The target is a bacterial STAS domain-containing protein, and the sequence used may be a single domain of it. The site is a largely nonpolar surface formed by several helices, with a β-strand alongside.

Target sequence: MNLALNSSSLTSELAPGVSKPSTIVLQPSGALDRESREHFQQTLEEALDQAIEGVIVDLIWVEAIDAEGVTALVAGIEKAASLGKAISFQSMSHSTRIAMEAEWDRQRAIRFGSWSDRFKADLEHFLDNLAQ

The starting design is a 69-residue minibinder with one helix and four strands: DELADAFIVISFIAFFSSRFESVVTSRERDDDGEIYYKIVVRLKNGKKIAIYVYEDEDGEVEMKIEKVN

Predicted structure:
């Protein structure tokens, strides 16, 4: 993939010598899966390195996600936290959200076991009490 | 480590819950220099909450949820 080598999207908006951007917005498209995961994860990690404050991942064009896609998002969250930078996900379609939640629930149960159910239950109960 | 694992679990639940409009995470230090994680969530109704993930005095990982004033 030539995204990192082709700076045309950056050169039209940035002057030479301009400091790093405060926030970078990424807009991946298509499927976040085994075929695209490495490229997406690398792009996200590079954006986190470059941005002063953080990265926004706009998911409006994401059509599908699987276990590899979830792994890339987890890696991004981990890196953002280690750098002390913000990360945000926006515009997830309803069908994509459902698929992602199902895949994350499966990975979470495998990787962390039942102890992680406590945090999910506590958060959900808090939100239920805030309804209205 | 256990604190980081809890942060990842809680973050992912928050990021992809249908109840939230936006989620912002950060790693911070308390007055004693201890690392903790903060997750700020904006609900669809405009209200904000903060989720803190930290080690308590006994070394146990805890989650505390508060309204943002």
């Amino acid at each position: 993939m030539n995204l990192a080598l082709n700076s045309s999207s950056l050169t039209s908006e940035l002057a030479p010598g301009v400091s790093k951007p405060s926030t970078i917005v990424l807009q991946p498209s298509g499927a976040l899966d085994r075929e695209s995961r490495e490229h997406f994860q690398q792009t996200l990690e590079e954006a986190l390195d470059q941005a002063i404050e953080g990265v926004i991942v706009d998911l409006i064009w994401v059509e599908a996600i699987d276990a590899e896609g979830v792994t890339a998002l987890v890696a991004g969250i981990e890196k953002a936290a280690s750098l002390g930078k913000a990360i945000s996900f926006q515009s997830m379609s309803h069908s994509t959200r459902i698929a992602m939640e199902a895949e994350w629930d499966r990975q979470r149960a495998i990787r962390f076991g039942s102890w992680s159910d406590r945090f999910k239950a506590d958060l959900e109960h808090f939100l239920d009490n805030l309804a209205q | 480590d256990e604190l980081a694992d809890a942060f990842i679990v809680i973050s992912f639940i928050a990021f992809f819950s249908s109840r939230f409009e936006s989620v912002v995470t950060s790693r911070e230090r308390d007055d004693d220099g201890e690392i903790y994680y903060k997750i700020v969530v904006r609900l669809k109704n405009g209200k904000k909450i903060a989720i803190y993930v930290y080690e308590d005095e006994d070394g146990e990982v805890e989650m505390k949820i508060e309204k943002v004033n």

All structures and outcomes here are computed, so each change in binding is a prediction and not a measurement.

At the start, the binder's helix lies against target residues including Ile77, Trp104, Phe112 and Phe119, while its last two strands cover the target's Leu123, Phe126 and Leu130. Each candidate carries substitutions in the binder and is compared with the best design so far.

## Candidate 1

D5Y, F20H and I65V together leave the predicted binding about unchanged. In the helix, Tyr5 meets the target's Phe112, as the aspartate did. The more polar His20, in the following loop, gives up the target's Leu127, and the shorter Val65, in strand 4, keeps Phe126 but loses Leu123. Binder Arg19 also loses its salt bridge, while Ser17 gains a hydrogen bond to the target's Glu124, so gains and losses may cancel.

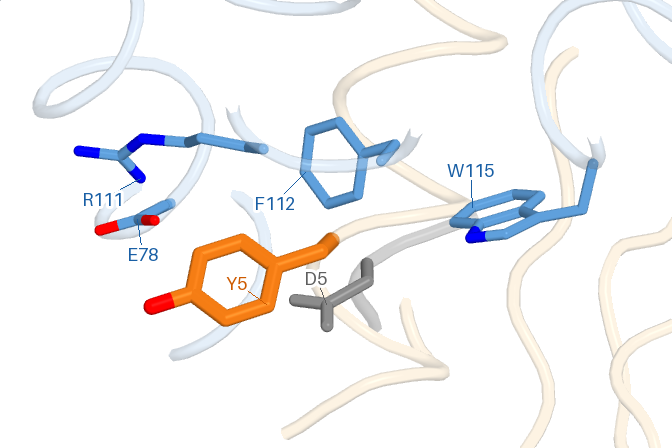
Close-up of D5Y with target Glu78, Arg111, Phe112 and Trp115, showing the old side chain in gray, the new one in orange and the target's residues in blue. These views use one predicted model apiece and draw its polar contacts as dashes; the text goes by what most predictions agree on, which may be fewer bonds.

## Candidate 2

With A4I, F16N and S18D, the calculation shows no clear preference. Ile4 gives the helix a new contact with the target's Glu78. Asn16 trades the phenyl ring's contacts with target Leu73, Phe89, Met92 and Met100 for a backbone hydrogen bond to Arg97, which the loop residue Asp18 only grazes.

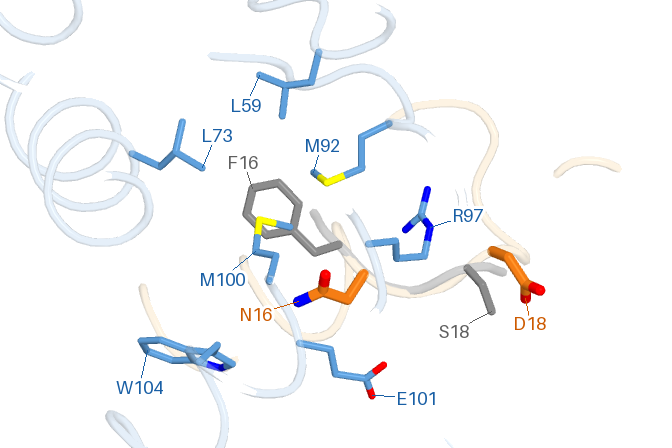
F16N and S18D, with target residues including Leu73, Met92, Arg97 and Met100.

## Candidate 3

S18G alone is computed to be neutral. Ser18 rests against the target's Arg97, and glycine, having no side chain, hardly reaches it. That loop contact appears to contribute little.

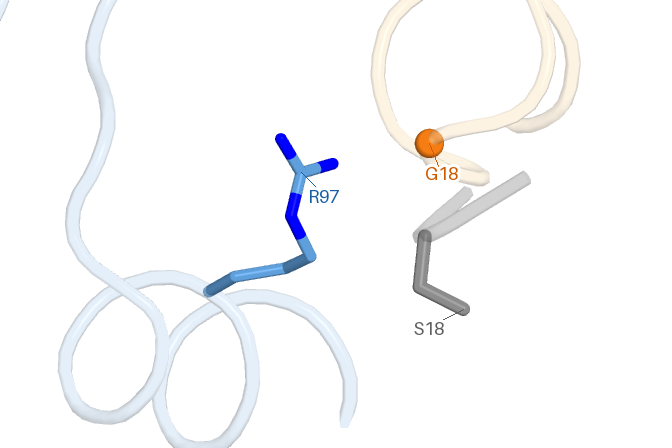
S18G beside target Arg97.

## Candidate 4

F16M ranks level with the best design so far. At the end of the helix, methionine keeps the target's Met92 and Met100, loses Leu73 and Phe89, and adds Glu101 and a backbone hydrogen bond to Arg97. As with asparagine, the aromatic ring seems replaceable here.

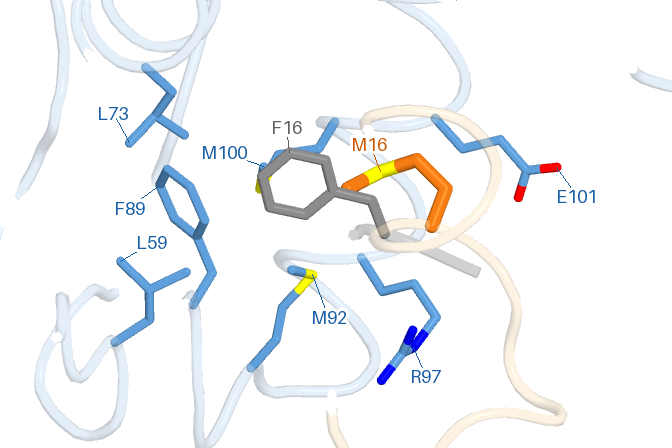
F16M with target Leu73, Phe89, Met92, Arg97, Met100 and Glu101.

## Candidate 5

The helix substitutions D5T, S11L and F12H are jointly neither favored nor disfavored. Thr5 lets go of the target's Phe112, while Leu11 settles against Ile77. His12 keeps target Val74 and Trp104 and hydrogen-bonds to Glu78, but lacks the phenylalanine's contacts with Val70, Ile77 and Met100. The new contacts may offset the lost nonpolar ones.

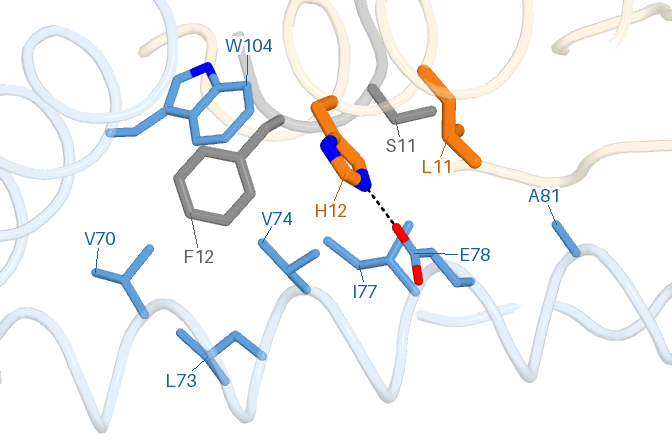
F12H and S11L, with target residues including Val74, Ile77, Glu78 and Trp104.

## Candidate 6

I10V makes no appreciable difference to the prediction. Both side chains reach from the helix to the target's Phe119, so isoleucine's extra carbon appears unnecessary.

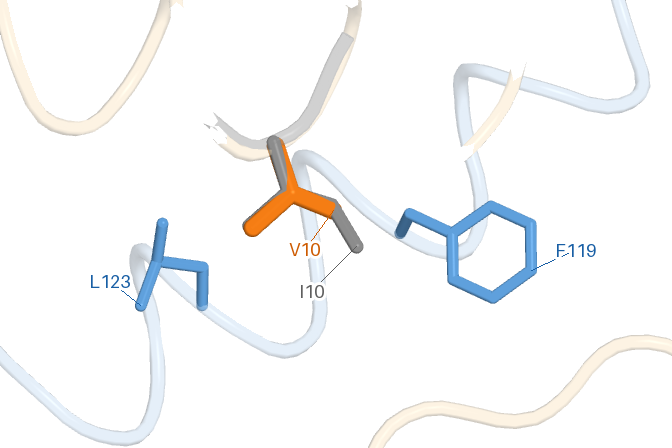
I10V with target Phe119 and Leu123.

## Candidate 7

I13T is expected to bind about as well as the best design so far. Threonine keeps this helix position's contact with the target's Lys120 and adds Leu123, while binder Phe12 loses target Val70. A smaller, more polar side chain is evidently tolerated.

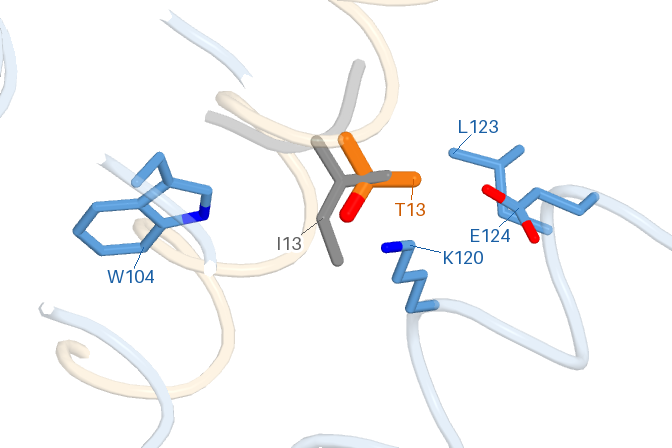
I13T with target Trp104, Lys120, Leu123 and Glu124.

## Candidate 8

I13M also leaves the ranking essentially where it was. Methionine lies against the target's Lys120, as isoleucine does, and a new salt bridge from binder Glu62 to target Arg118 brings no evident benefit. Position 13 seems fairly indifferent to shape. The starting design remains the best design so far.

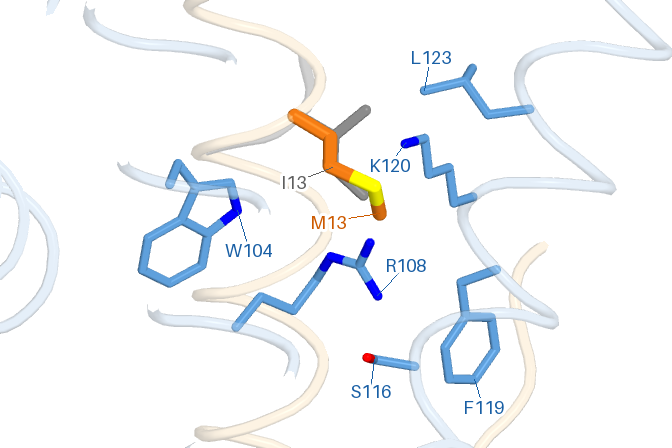
I13M with target residues including Phe119, Lys120 and Leu123.

## Candidate 9

S17N is favored by the calculation. In the loop after the helix, serine makes only glancing contact with the target's Arg97 and Glu101, and asparagine only brushes Leu127. These contacts do not explain the gain, though asparagine may suit the loop's conformation. S17N is carried forward.

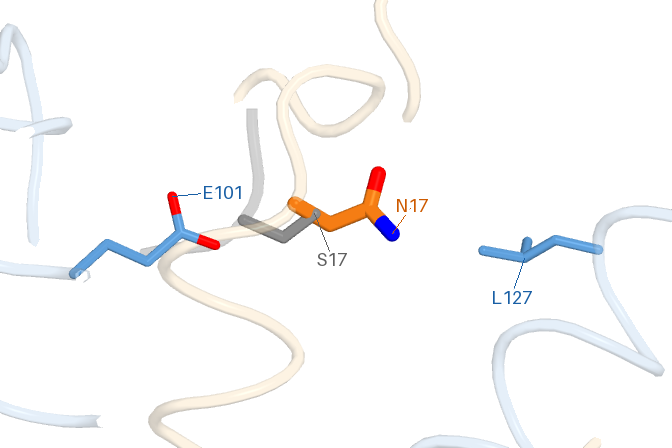
S17N with target Glu101 and Leu127.

## Candidate 10

I49R is computed to be unfavorable. Arginine in strand 3 still meets the target's Phe126, but in the neighboring strand Ile65 loses target Leu123 and Lys67 loses Leu130. A long, charged side chain probably unsettles this nonpolar patch, and a new salt bridge from binder Asp5 to target Arg111 does not make up for it.

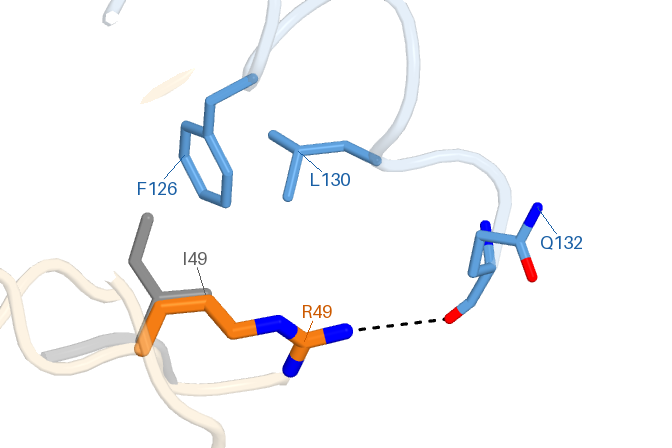
I49R with target Phe126, Leu130 and Gln132, the old binder laid onto the new pose.

## Candidate 11

For I8V, the predicted binding holds steady. In the best design so far, Ile8 of the helix touches the target's Val74 and Glu78. Valine keeps only Glu78, which suggests that the reach to Val74 is dispensable.

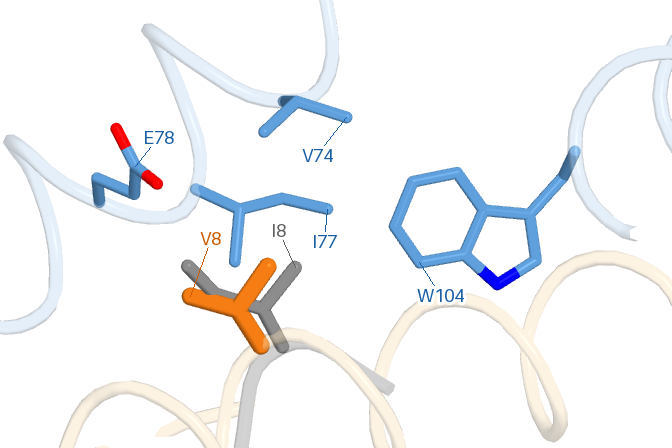
I8V with target Val74, Ile77, Glu78 and Trp104.

## Candidate 12

Combining F12M, F15I and K67P gives a design that is expected to be a stronger binder. In the helix, Met12 keeps the target's Leu73, Val74 and Trp104 but releases Ile77, which binder Ile8 picks up. Ile15 meets target Phe89, as its predecessor did. In strand 4, Pro67 gives up the lysine's contact with target Leu130 and only skims Phe126.

Binder Phe16 also gains target Val70, and Phe20 forms a backbone hydrogen bond to Arg97. Slimmer nonpolar side chains may let the helix seat better, but no single substitution can be credited. All three are carried forward.

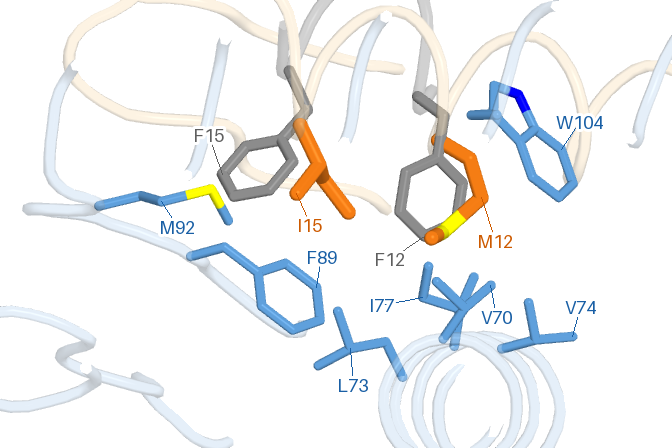
F12M and F15I, with target residues including Leu73, Val74, Ile77, Phe89 and Trp104.

## Candidate 13

D5N has a neutral computed effect. Asparagine sits against the target's Phe112 just as aspartate does, so the negative charge at this helix position appears to matter little.

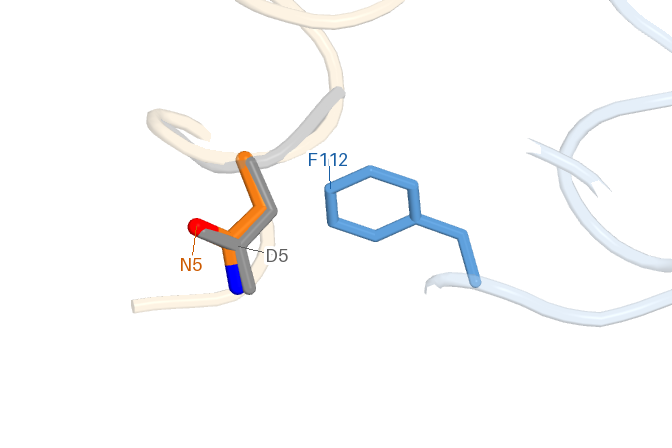
D5N beside target Phe112.

## Candidate 14

Y37V ranks lower. Tyr37, in strand 2, has only a faint contact with the target's Ala81, and valine makes no lasting contact. Elsewhere, binder Arg27 loses its hydrogen bond to the Ala81 backbone, Ile8 loses target Ile77, and Ile51 loses Leu123. The tyrosine may therefore act indirectly, supporting the binder residues that do reach the target.

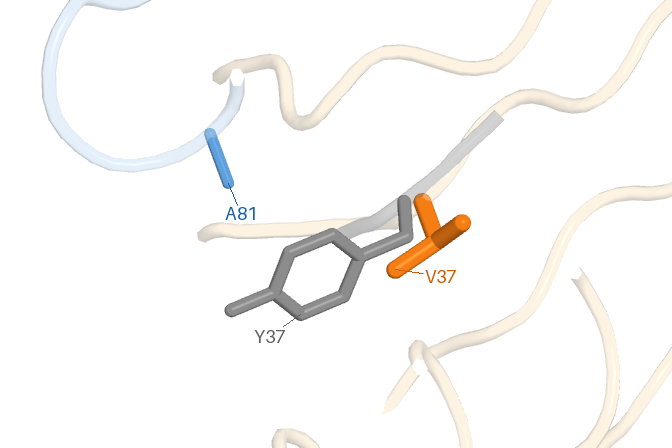
Y37V near target Ala81.

## Candidate 15

The calculation favors T25L. Thr25, in strand 1, pairs with the target's Ile87 through a backbone-to-backbone hydrogen bond. Leucine keeps that bond and adds side-chain contacts with target Ile77, Ile87 and Phe89, while binder Val23 gains a backbone hydrogen bond to Ser88. The larger, nonpolar side chain probably fills space between the target's helix and strand and steadies the pairing. T25L joins the best design so far.

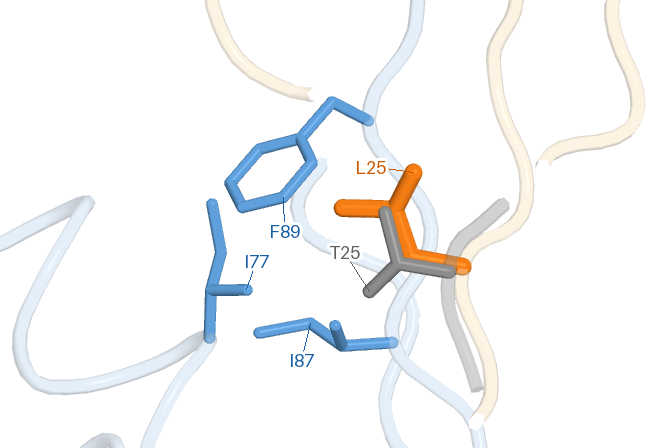
T25L with target Ile77, Ile87 and Phe89.

## Candidate 16

V24L, K44Y and E66V together produce no clear shift in predicted binding. Leu24, in strand 1, firms up a marginal contact with the target's Ser88. Two positions that had no stable contact now reach the target: the loop residue Tyr44 hydrogen-bonds to Arg97, and Val66 in strand 4 lightly touches Phe126. These additions may be too peripheral to help, or offset by binder Ile8 losing target Trp104.

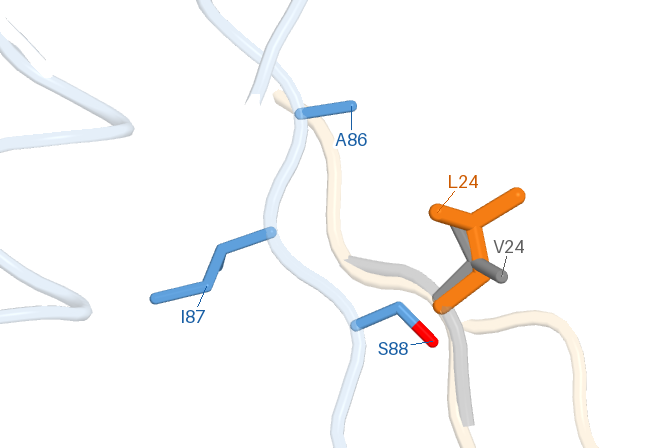
V24L with target Ala86, Ile87 and Ser88.

## Candidate 17

M12W is strongly disfavored by the calculation. Met12 fits among the target's Leu73, Val74 and Trp104. Tryptophan keeps Trp104 but leaves the other two, reaching Val70, Gln107, Arg108 and Phe112 instead. Binder Ile8 loses target Trp104, and Val61 loses its backbone hydrogen bond to Arg118. The indole is probably too bulky for a space that accepts methionine, phenylalanine and histidine.

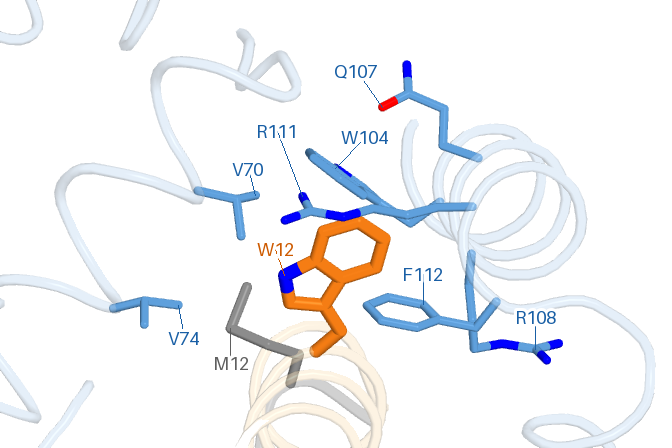
M12W with target residues including Val70, Val74, Trp104, Arg108 and Phe112.

## Candidate 18

V9S is expected to be a weaker binder. Val9, in the middle of the helix, sits against the target's Arg108, Phe112 and Ser116, and serine no longer reaches Ser116. Binder Asp5 also loses target Trp115, Ile8 loses Trp104, and Ile15 loses its backbone hydrogen bond to Arg97. A small polar side chain probably fills this position poorly and lets the helix shift.

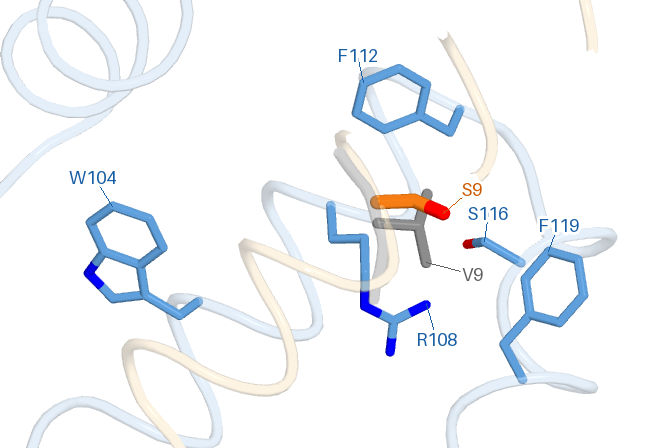
V9S with target Trp104, Arg108, Phe112, Ser116 and Phe119.

## The final design

The best design overall is candidate 15, which carries F12M, F15I, S17N, T25L and K67P. It ranks far higher than the start, and its interface is predicted with confidence.

Final sequence: DELADAFIVISMIAIFNSRFESVVLSRERDDDGEIYYKIVVRLKNGKKIAIYVYEDEDGEVEMKIEPVN

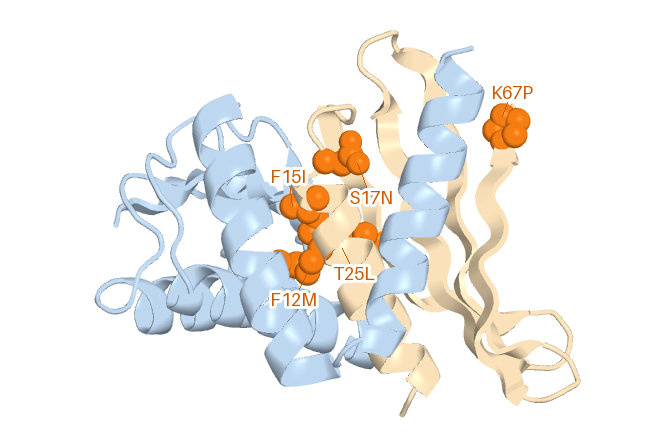
The final complex, with the target in pale blue, the binder in pale orange and the side chains that differ from the start as orange spheres.

## What the target wants from a binder

The predictions favor a helix with medium-sized nonpolar side chains on its binding face. Binder Val9 sits against the target's Arg108, Phe112 and Ser116, Met12 against Leu73, Val74 and Trp104, and Ile15 against Phe89, although the last two are favored only as a set with Pro67. Isoleucine or valine serves at positions 8 and 10. Positions 5, 13, 16 and 18 tolerate varied chemistry, and asparagine is preferred to serine at 17.

In the sheet, the calculation favors pairing strand 1 with the target's strand, with leucine at binder position 25 reaching target Ile77, Ile87 and Phe89. It also favors keeping the nonpolar Ile49 on the target's Phe126, and Tyr37 as a likely indirect support.

The changes to avoid, on these predictions, are a polar serine at 9, a shortened side chain such as valine at 37, a charged arginine at 49 and, above all, a bulky tryptophan at 12.